# Reshaping a Minibinder for a YaeQ Family Protein

A tryptophan stood out among the strands and loops of the binding site on the target, a YaeQ family protein from Neiella. The starting design, a 92-residue minibinder, laid an arginine against it and met the rest of the site with helices, strands and loops.

Target sequence: MALKATILKANLSIADMDRHHYQDYQLTIAQHPSETDRRVMLRLLAFAVLADDNLQFCKGLSTDDEPDLWQLHDNGTIEQWVELGTPDPKRLKKACHKAQQVHLFCYGDNAVTVWYSQHQQAVESLKNLTILQIHDDELDALTQLVKRSMNLSLTQQEGQWMITDQESTTTVELLVRQHSH

Starting binder: QLIAGWTEAELEELARLAQEDPEAANEMMRRKAMELRKQNPNAKNMQFYVEPGHAWMAHPDQQDMYLFIENGQYQVVSDDELMRLMDEASAQ

Computed backbone of the complex, before any changes:
Amino acid sequence: MALKATILKANLSIADMDRHHYQDYQLTIAQHPSETDRRVMLRLLAFAVLADDNLQFCKGLSTDDEPDLWQLHDNGTIEQWVELGTPDPKRLKKACHKAQQVHLFCYGDNAVTVWYSQHQQAVESLKNLTILQIHDDELDALTQLVKRSMNLSLTQQEGQWMITDQESTTTVELLVRQHSH
Amino acid sequence: QLIAGWTEAELEELARLAQEDPEAANEMMRRKAMELRKQNPNAKNMQFYVEPGHAWMAHPDQQDMYLFIENGQYQVVSDDELMRLMDEASAQ
Repeated sequence: MALKATILKANLSIADMDRHHYQDYQLTIAQHPSETDRRVMLRLLAFAVLADDNLQFCKGLSTDDEPDLWQLHDNGTIEQWVELGTPDPKRLKKACHKAQQVHLFCYGDNAVTVWYSQHQQAVESLKNLTILQIHDDELDALTQLVKRSMNLSLTQQEGQWMITDQESTTTVELLVRQHSH
Repeated sequence: QLIAGWTEAELEELARLAQEDPEAANEMMRRKAMELRKQNPNAKNMQFYVEPGHAWMAHPDQQDMYLFIENGQYQVVSDDELMRLMDEASAQ
């Protein structure tokens, strides 16, 4: 029998001053047994960065047809498609064809360097793709906040996120590698 | 009569699909979640999850309540019960 996902609760209080988005979210998400704590915490940060009432986490059976998060319009069109890691550019090209906006949150400093050396020209051609990188030291600090039940305050001003729980504060400044236009 | 926004016939089919065809179960749950969000402002950010033999979805009308599906059966559970049920399966 395959192991079931672990359930995490994340109560997020988001204050994004650049987007003027101030809202609390009570999230219940699944962490697949093969998913690292680093990846699940990056999923939560990506949610905060792009937070919208219609943004949702996708399920653990993700395939070519589902991202890590997406935002669906009432009419079924995909407004935002969110990827994590260093995916094959073919996957990003398909996503950019399907969705109005695609956001990639890449991580793993060495992996990102290699990925760009191999694929930069291919991904630069994708006009509705935004690429953001979190550096290893910031992702490691963020990952220290992981718990089965999290209560996080996330505030953003001028590109810097401050994430606090009852015990600690960490900061993340996402590096914009590529803007959409 | 609806249970967490589903008819009994829909739930019987969903419970069967969760065991037999999880990709079809996922599609069925995705479409239902979209429908429920359109009809109920309190259903914003409806989360759901599917894996072979197990599935859950946030209840559209009851805070901290979930539709839970396991082994062809369905029930409505609290968030604490959901966490316990998922942990028990992971320990095995």

All structures and binding effects described here were computed, not measured. Each mutant was compared with the baseline, the best design up to that point, and a replacement was kept only if it ranked higher.

## 1. W56F

W56F left predicted binding about the same. In the binder's second strand, tryptophan had rested against target I7, T28 and I29, whereas phenylalanine kept only I7. Binder K44 and N45 also lost interactions with target D53. A smaller aromatic ring apparently sufficed but offered no advantage, so W56 stayed.

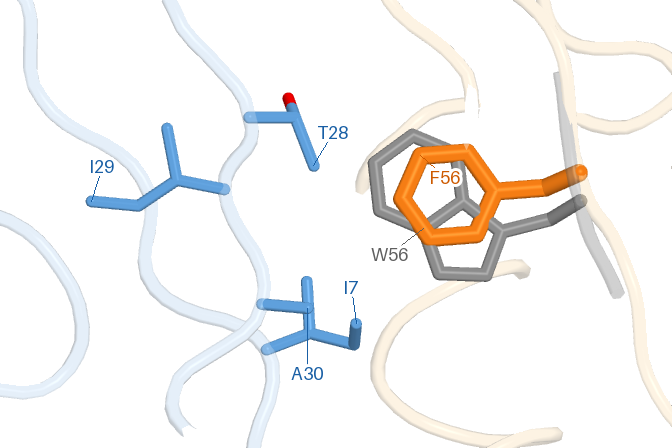
W56F is shown with the old side chain in gray, the new one in orange, and target I7, T28, I29 and A30 in blue. In every panel, a dashed line is a polar contact in that particular model; only those that persist from model to model count as bonds in the text.

## 2. Q63R

With Q63R, predicted affinity held steady. Glutamine in this binder loop had hydrogen-bonded to target Q26, and arginine did likewise, so one donor seemed to stand in for another. Elsewhere, binder R37 gained a salt bridge to target D74, while binder W56 lost touch with target I29.

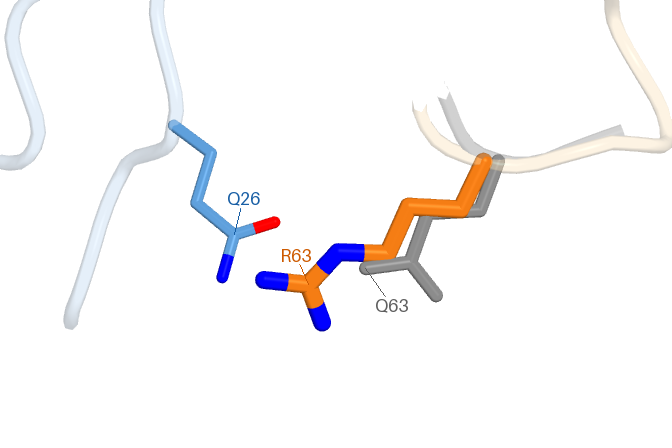
Q63R is shown beside target Q26.

## 3. E51M

The E51M mutant ranked level with the baseline. Glutamate in the binder's first strand had only grazed target K4, A5 and L61, while methionine settled against target L3. That hydrophobic contact may have been offset as binder N45 parted from target D53 and binder W56 from target I29.

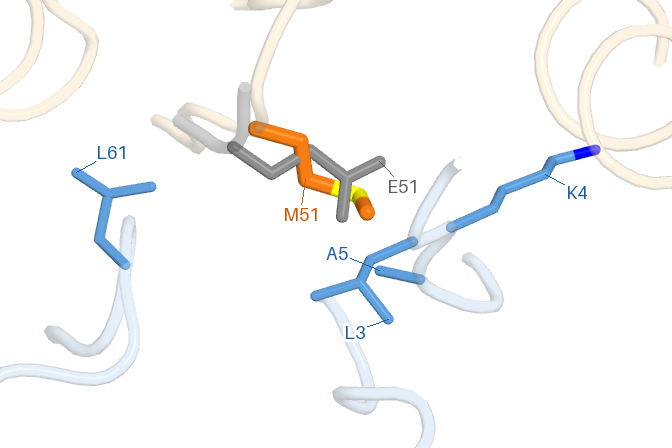
E51M is shown with target L3, K4, A5 and L61.

## 4. K38R

K38R made no appreciable difference to predicted binding. Lysine in the binder's second helix had leaned on target D74 and hydrogen-bonded to its backbone. Arginine preserved the charge and the bond, while binder M34 took up the close contact with that aspartate. Binder K44 lost its salt bridge to target D53.

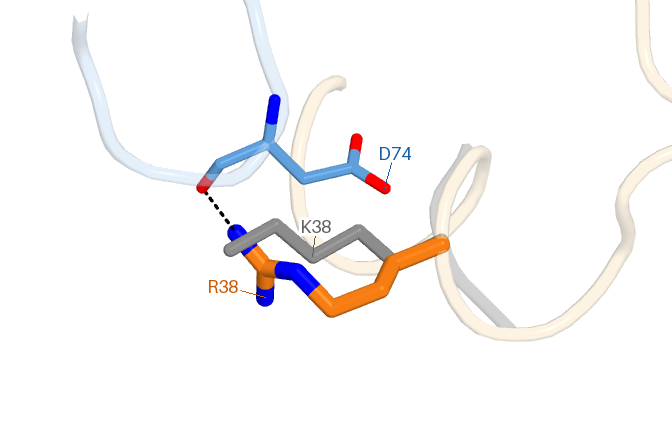
K38R is shown next to target D74.

## 5. M86I

Predicted affinity was essentially unchanged by M86I. From the binder's third helix, methionine and isoleucine each lay against target I7, suggesting that either hydrophobic shape could cover it. Binder N45 slipped away from target D53 without evident cost.

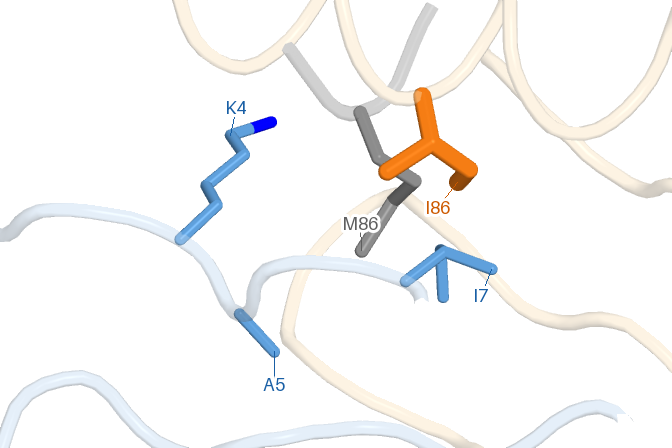
M86I is shown with target K4, A5 and I7.

## 6. Q47L

Q47L was predicted to impair binding. Glutamine in this binder loop had made only glancing contact with target T28. The mutant could not be placed reliably on the target, so its contacts offered no explanation. The polar amide may have met a need that leucine could not, and Q47 was retained.

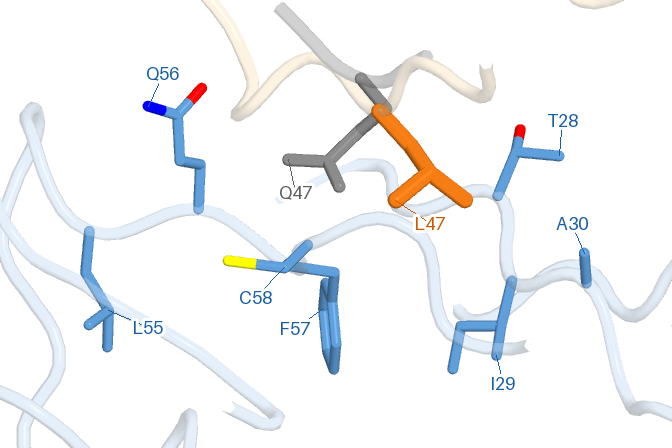
Q47L is shown with nearby target residues, including T28, L55, Q56 and F57.

## 7. R30Y

The R30Y mutant ranked about even with the baseline. Arginine in the binder's second helix had lain against target W70. Tyrosine spread across target Q56, W70 and L72 and hydrogen-bonded to the L72 backbone. However, binder E23 came near the like-charged target D65, binder K38 lost its bond to target D74, and binder N45 left target D53. These costs plausibly cancelled the broader contact.

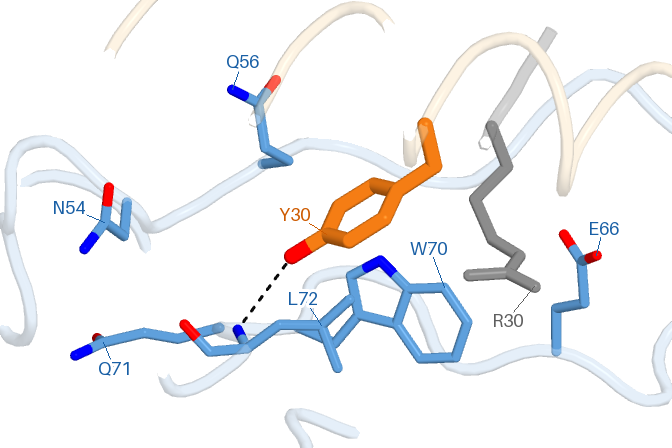
R30Y is shown with target residues including Q56, E66, W70 and L72.

## 8. A18V

Predicted affinity rose with A18V, which became part of the baseline. Neither alanine nor valine at this position in the binder's first helix had a lasting contact with the target, and binder K44 and N45 lost interactions with target D53. The contacts did not explain the gain, although a bulkier side chain might have adjusted the binder's own packing.

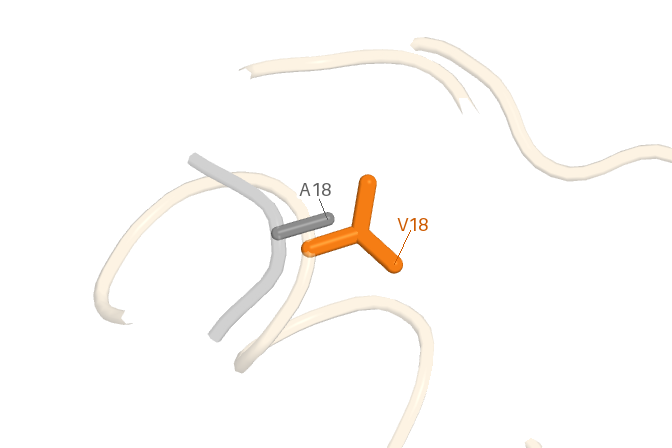
A18V is shown with no target residue close enough to be drawn.

## 9. H54Y

H54Y made predicted binding much stronger. Histidine in the binder's second strand had touched target K4 and hydrogen-bonded to it. Tyrosine still lay along that lysine but bonded to the backbone of target A5, probably because its hydroxyl reached farther.

Target K4 also gained a salt bridge with binder E70 and a contact with binder M86. Lysine offers both a hydrocarbon stem and a charged tip, and this arrangement appeared to suit both. Several interactions lapsed, including that of binder M83 with target R148, while binder Y66 gained a hydrogen bond to target K9. The baseline became A18V/H54Y.

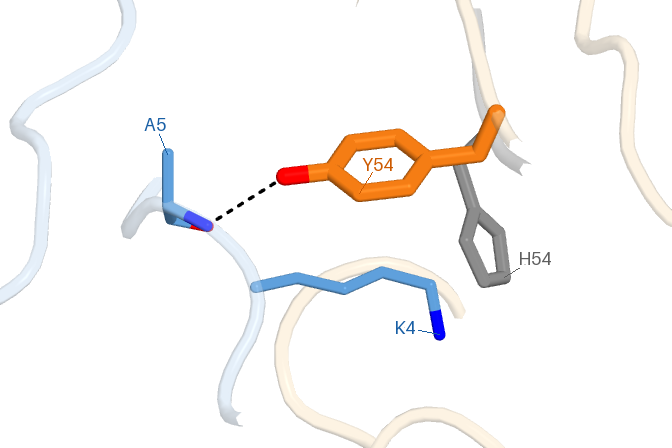
H54Y is shown beside target K4 and A5.

## 10. M34R

Predicted affinity fell with M34R. Methionine in the binder's second helix had fitted against target L72 and D74, but arginine merely brushed those residues and target G76. Binder Q47 gained contacts with target L27 and T28, and binder Y66 lost its bond to target K9. Placing a positive charge near the aspartate produced no salt bridge, and it likely sacrificed useful nonpolar contact.

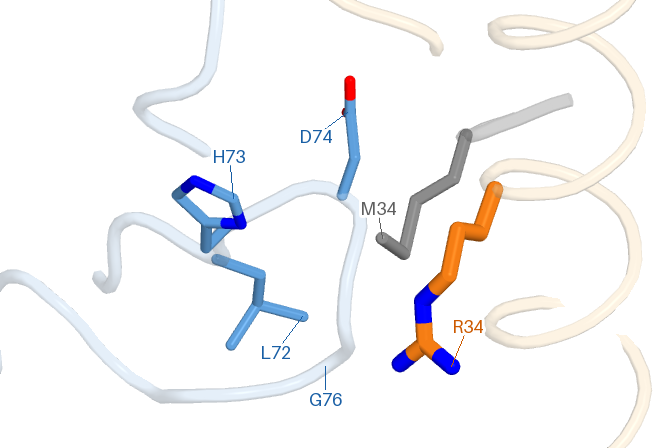
M34R is shown with target L72, H73, D74 and G76.

## 11. E51H

E51H ranked lower than the baseline. Glutamate and histidine alike only skimmed target H32 and L61 from the binder's first strand, though the bond between binder Y66 and target K9 disappeared. Methionine had been tolerated here in the starting design, so loss of the negative charge alone was an unconvincing explanation, and the cause remained unclear.

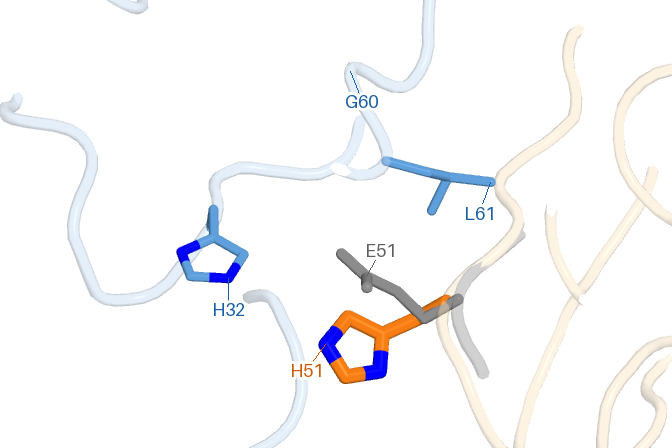
E51H is shown with target H32, G60 and L61.

## 12. M83R

M83R decreased predicted affinity sharply. Methionine in the binder's third helix had covered target I7 and K9. Arginine stayed against K9 and hydrogen-bonded to target S149, but gave up I7. Binder R30 also lost a salt bridge to target E66, and binder M86 left target A5. The replacement probably suffered both from uncovering a hydrophobic residue and from bringing positive charge near target K9 and R148.

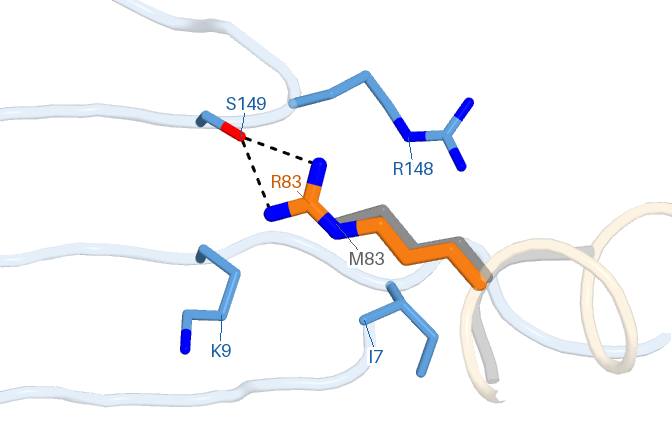
M83R is shown with target I7, K9, R148 and S149.

## 13. A58E

A58E increased predicted affinity greatly. Alanine in the binder's second strand had made no consistent contact with the target. Glutamate reached target T28, rested against it and hydrogen-bonded to both its backbone and its side chain. A carboxylate can accept bonds from an amide NH and a hydroxyl, which likely made it a good match for threonine.

Elsewhere, binder R37 met target N54, bonded to the backbone of target L72 and formed a salt bridge with target D74. Binder Y66 lost its bond to target K9, suggesting that this bond was dispensable. The baseline became A18V/H54Y/A58E.

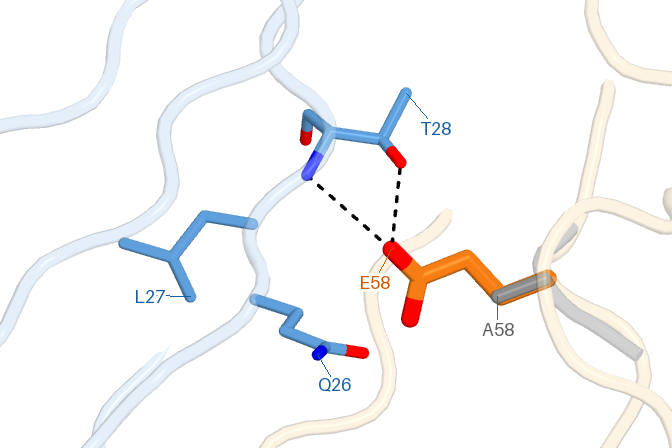
A58E is shown beside target Q26, L27 and T28.

## 14. F48M

Predicted binding was much weaker with F48M. Phenylalanine in the binder's first strand had no persistent target contact, and methionine scarcely reached target Q56. Binder V50 and Y66 gained interactions, but binder R30 withdrew from target L72, and binder R37 lost its hold on target N54 and L72. The ring may have supported the binder's fold, positioning the second helix from within.

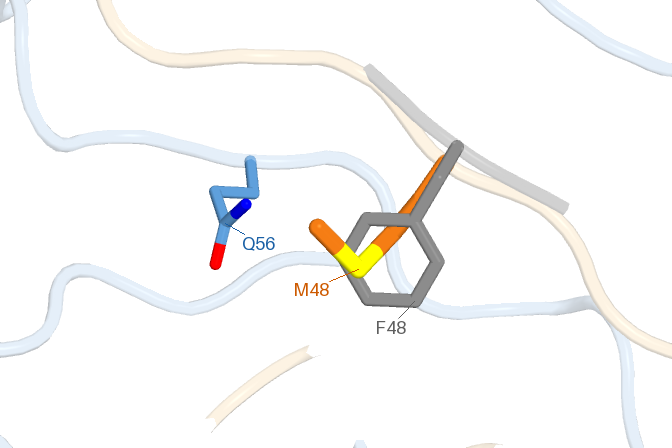
F48M is shown near target Q56.

## 15. S90A

S90A had little effect on predicted affinity. Serine in the binder's terminal loop had shared a backbone-to-backbone hydrogen bond with target A2, whereas alanine made only faint contact with target L3. That bond, joining two chain ends, seemed to contribute little.

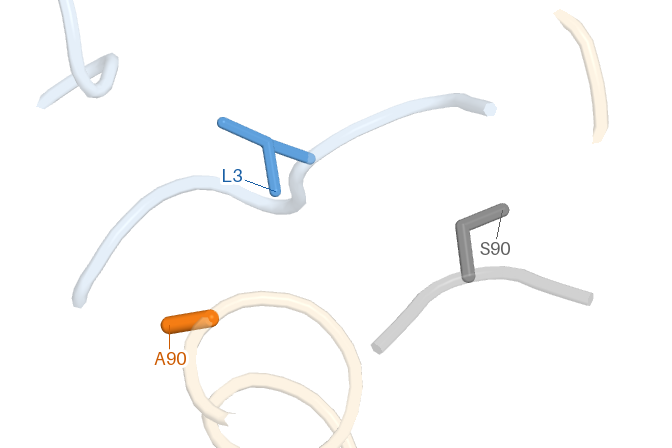
S90A is shown near target L3, with the old binder laid onto the new pose.

## 16. W56V

W56V was predicted to impair binding severely. Tryptophan had spanned target I7 and T28 from the binder's second strand, but valine maintained no target contact. Binder R37 also lost its interactions with target N54, L72 and D74. Since phenylalanine had been tolerated in the starting design, this position appeared to need a side chain large enough to reach target I7.

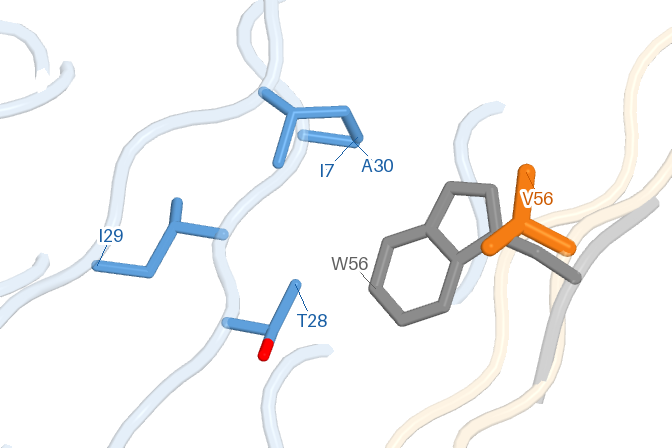
W56V is shown with target I7, T28, I29 and A30.

## The resulting design

The best design was A18V/H54Y/A58E. It ranked far higher than the starting binder, and its interface was predicted with confidence.

Final binder: QLIAGWTEAELEELARLVQEDPEAANEMMRRKAMELRKQNPNAKNMQFYVEPGYAWMEHPDQQDMYLFIENGQYQVVSDDELMRLMDEASAQ

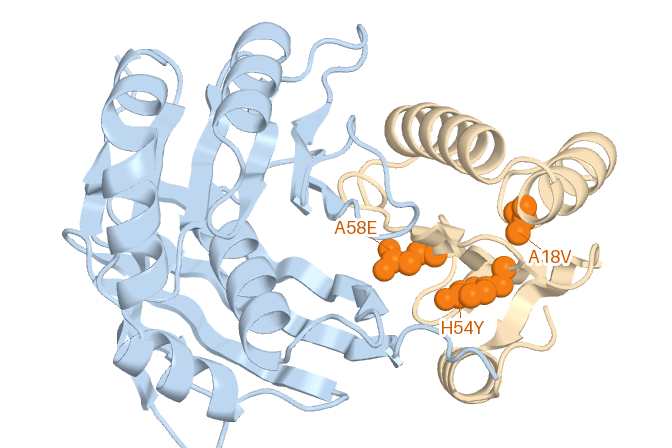
The final complex is shown with the target in pale blue, the binder in pale orange, and the side chains from A18V/H54Y/A58E as orange spheres.

## What the target wanted from a binder

The predictions favored an interface built around the binder's second strand: tyrosine at 54 for target K4 and the A5 backbone, an aromatic ring at 56 for target I7, and glutamate at 58 for target T28. In the third helix, they favored hydrophobic side chains at 83 and 86 over target I7. Binder acids complemented the nearby positive charges, with E70 pairing with target K4, D64 and D79 with target K9, and D87 with target R148.

In the binder's second helix, either arginine or tyrosine at 30 suited target W70, methionine was preferred to arginine at 34, and R37 engaged target N54, L72 and D74. Valine was favored at binder position 18 despite lying off the interface.

The predictions argued against arginine at binder position 83, a small side chain at 56 and histidine at 51. They also favored keeping binder Q47, which finally bonded to the backbone of target F57, and binder F48, which appeared to matter without any steady contact of its own.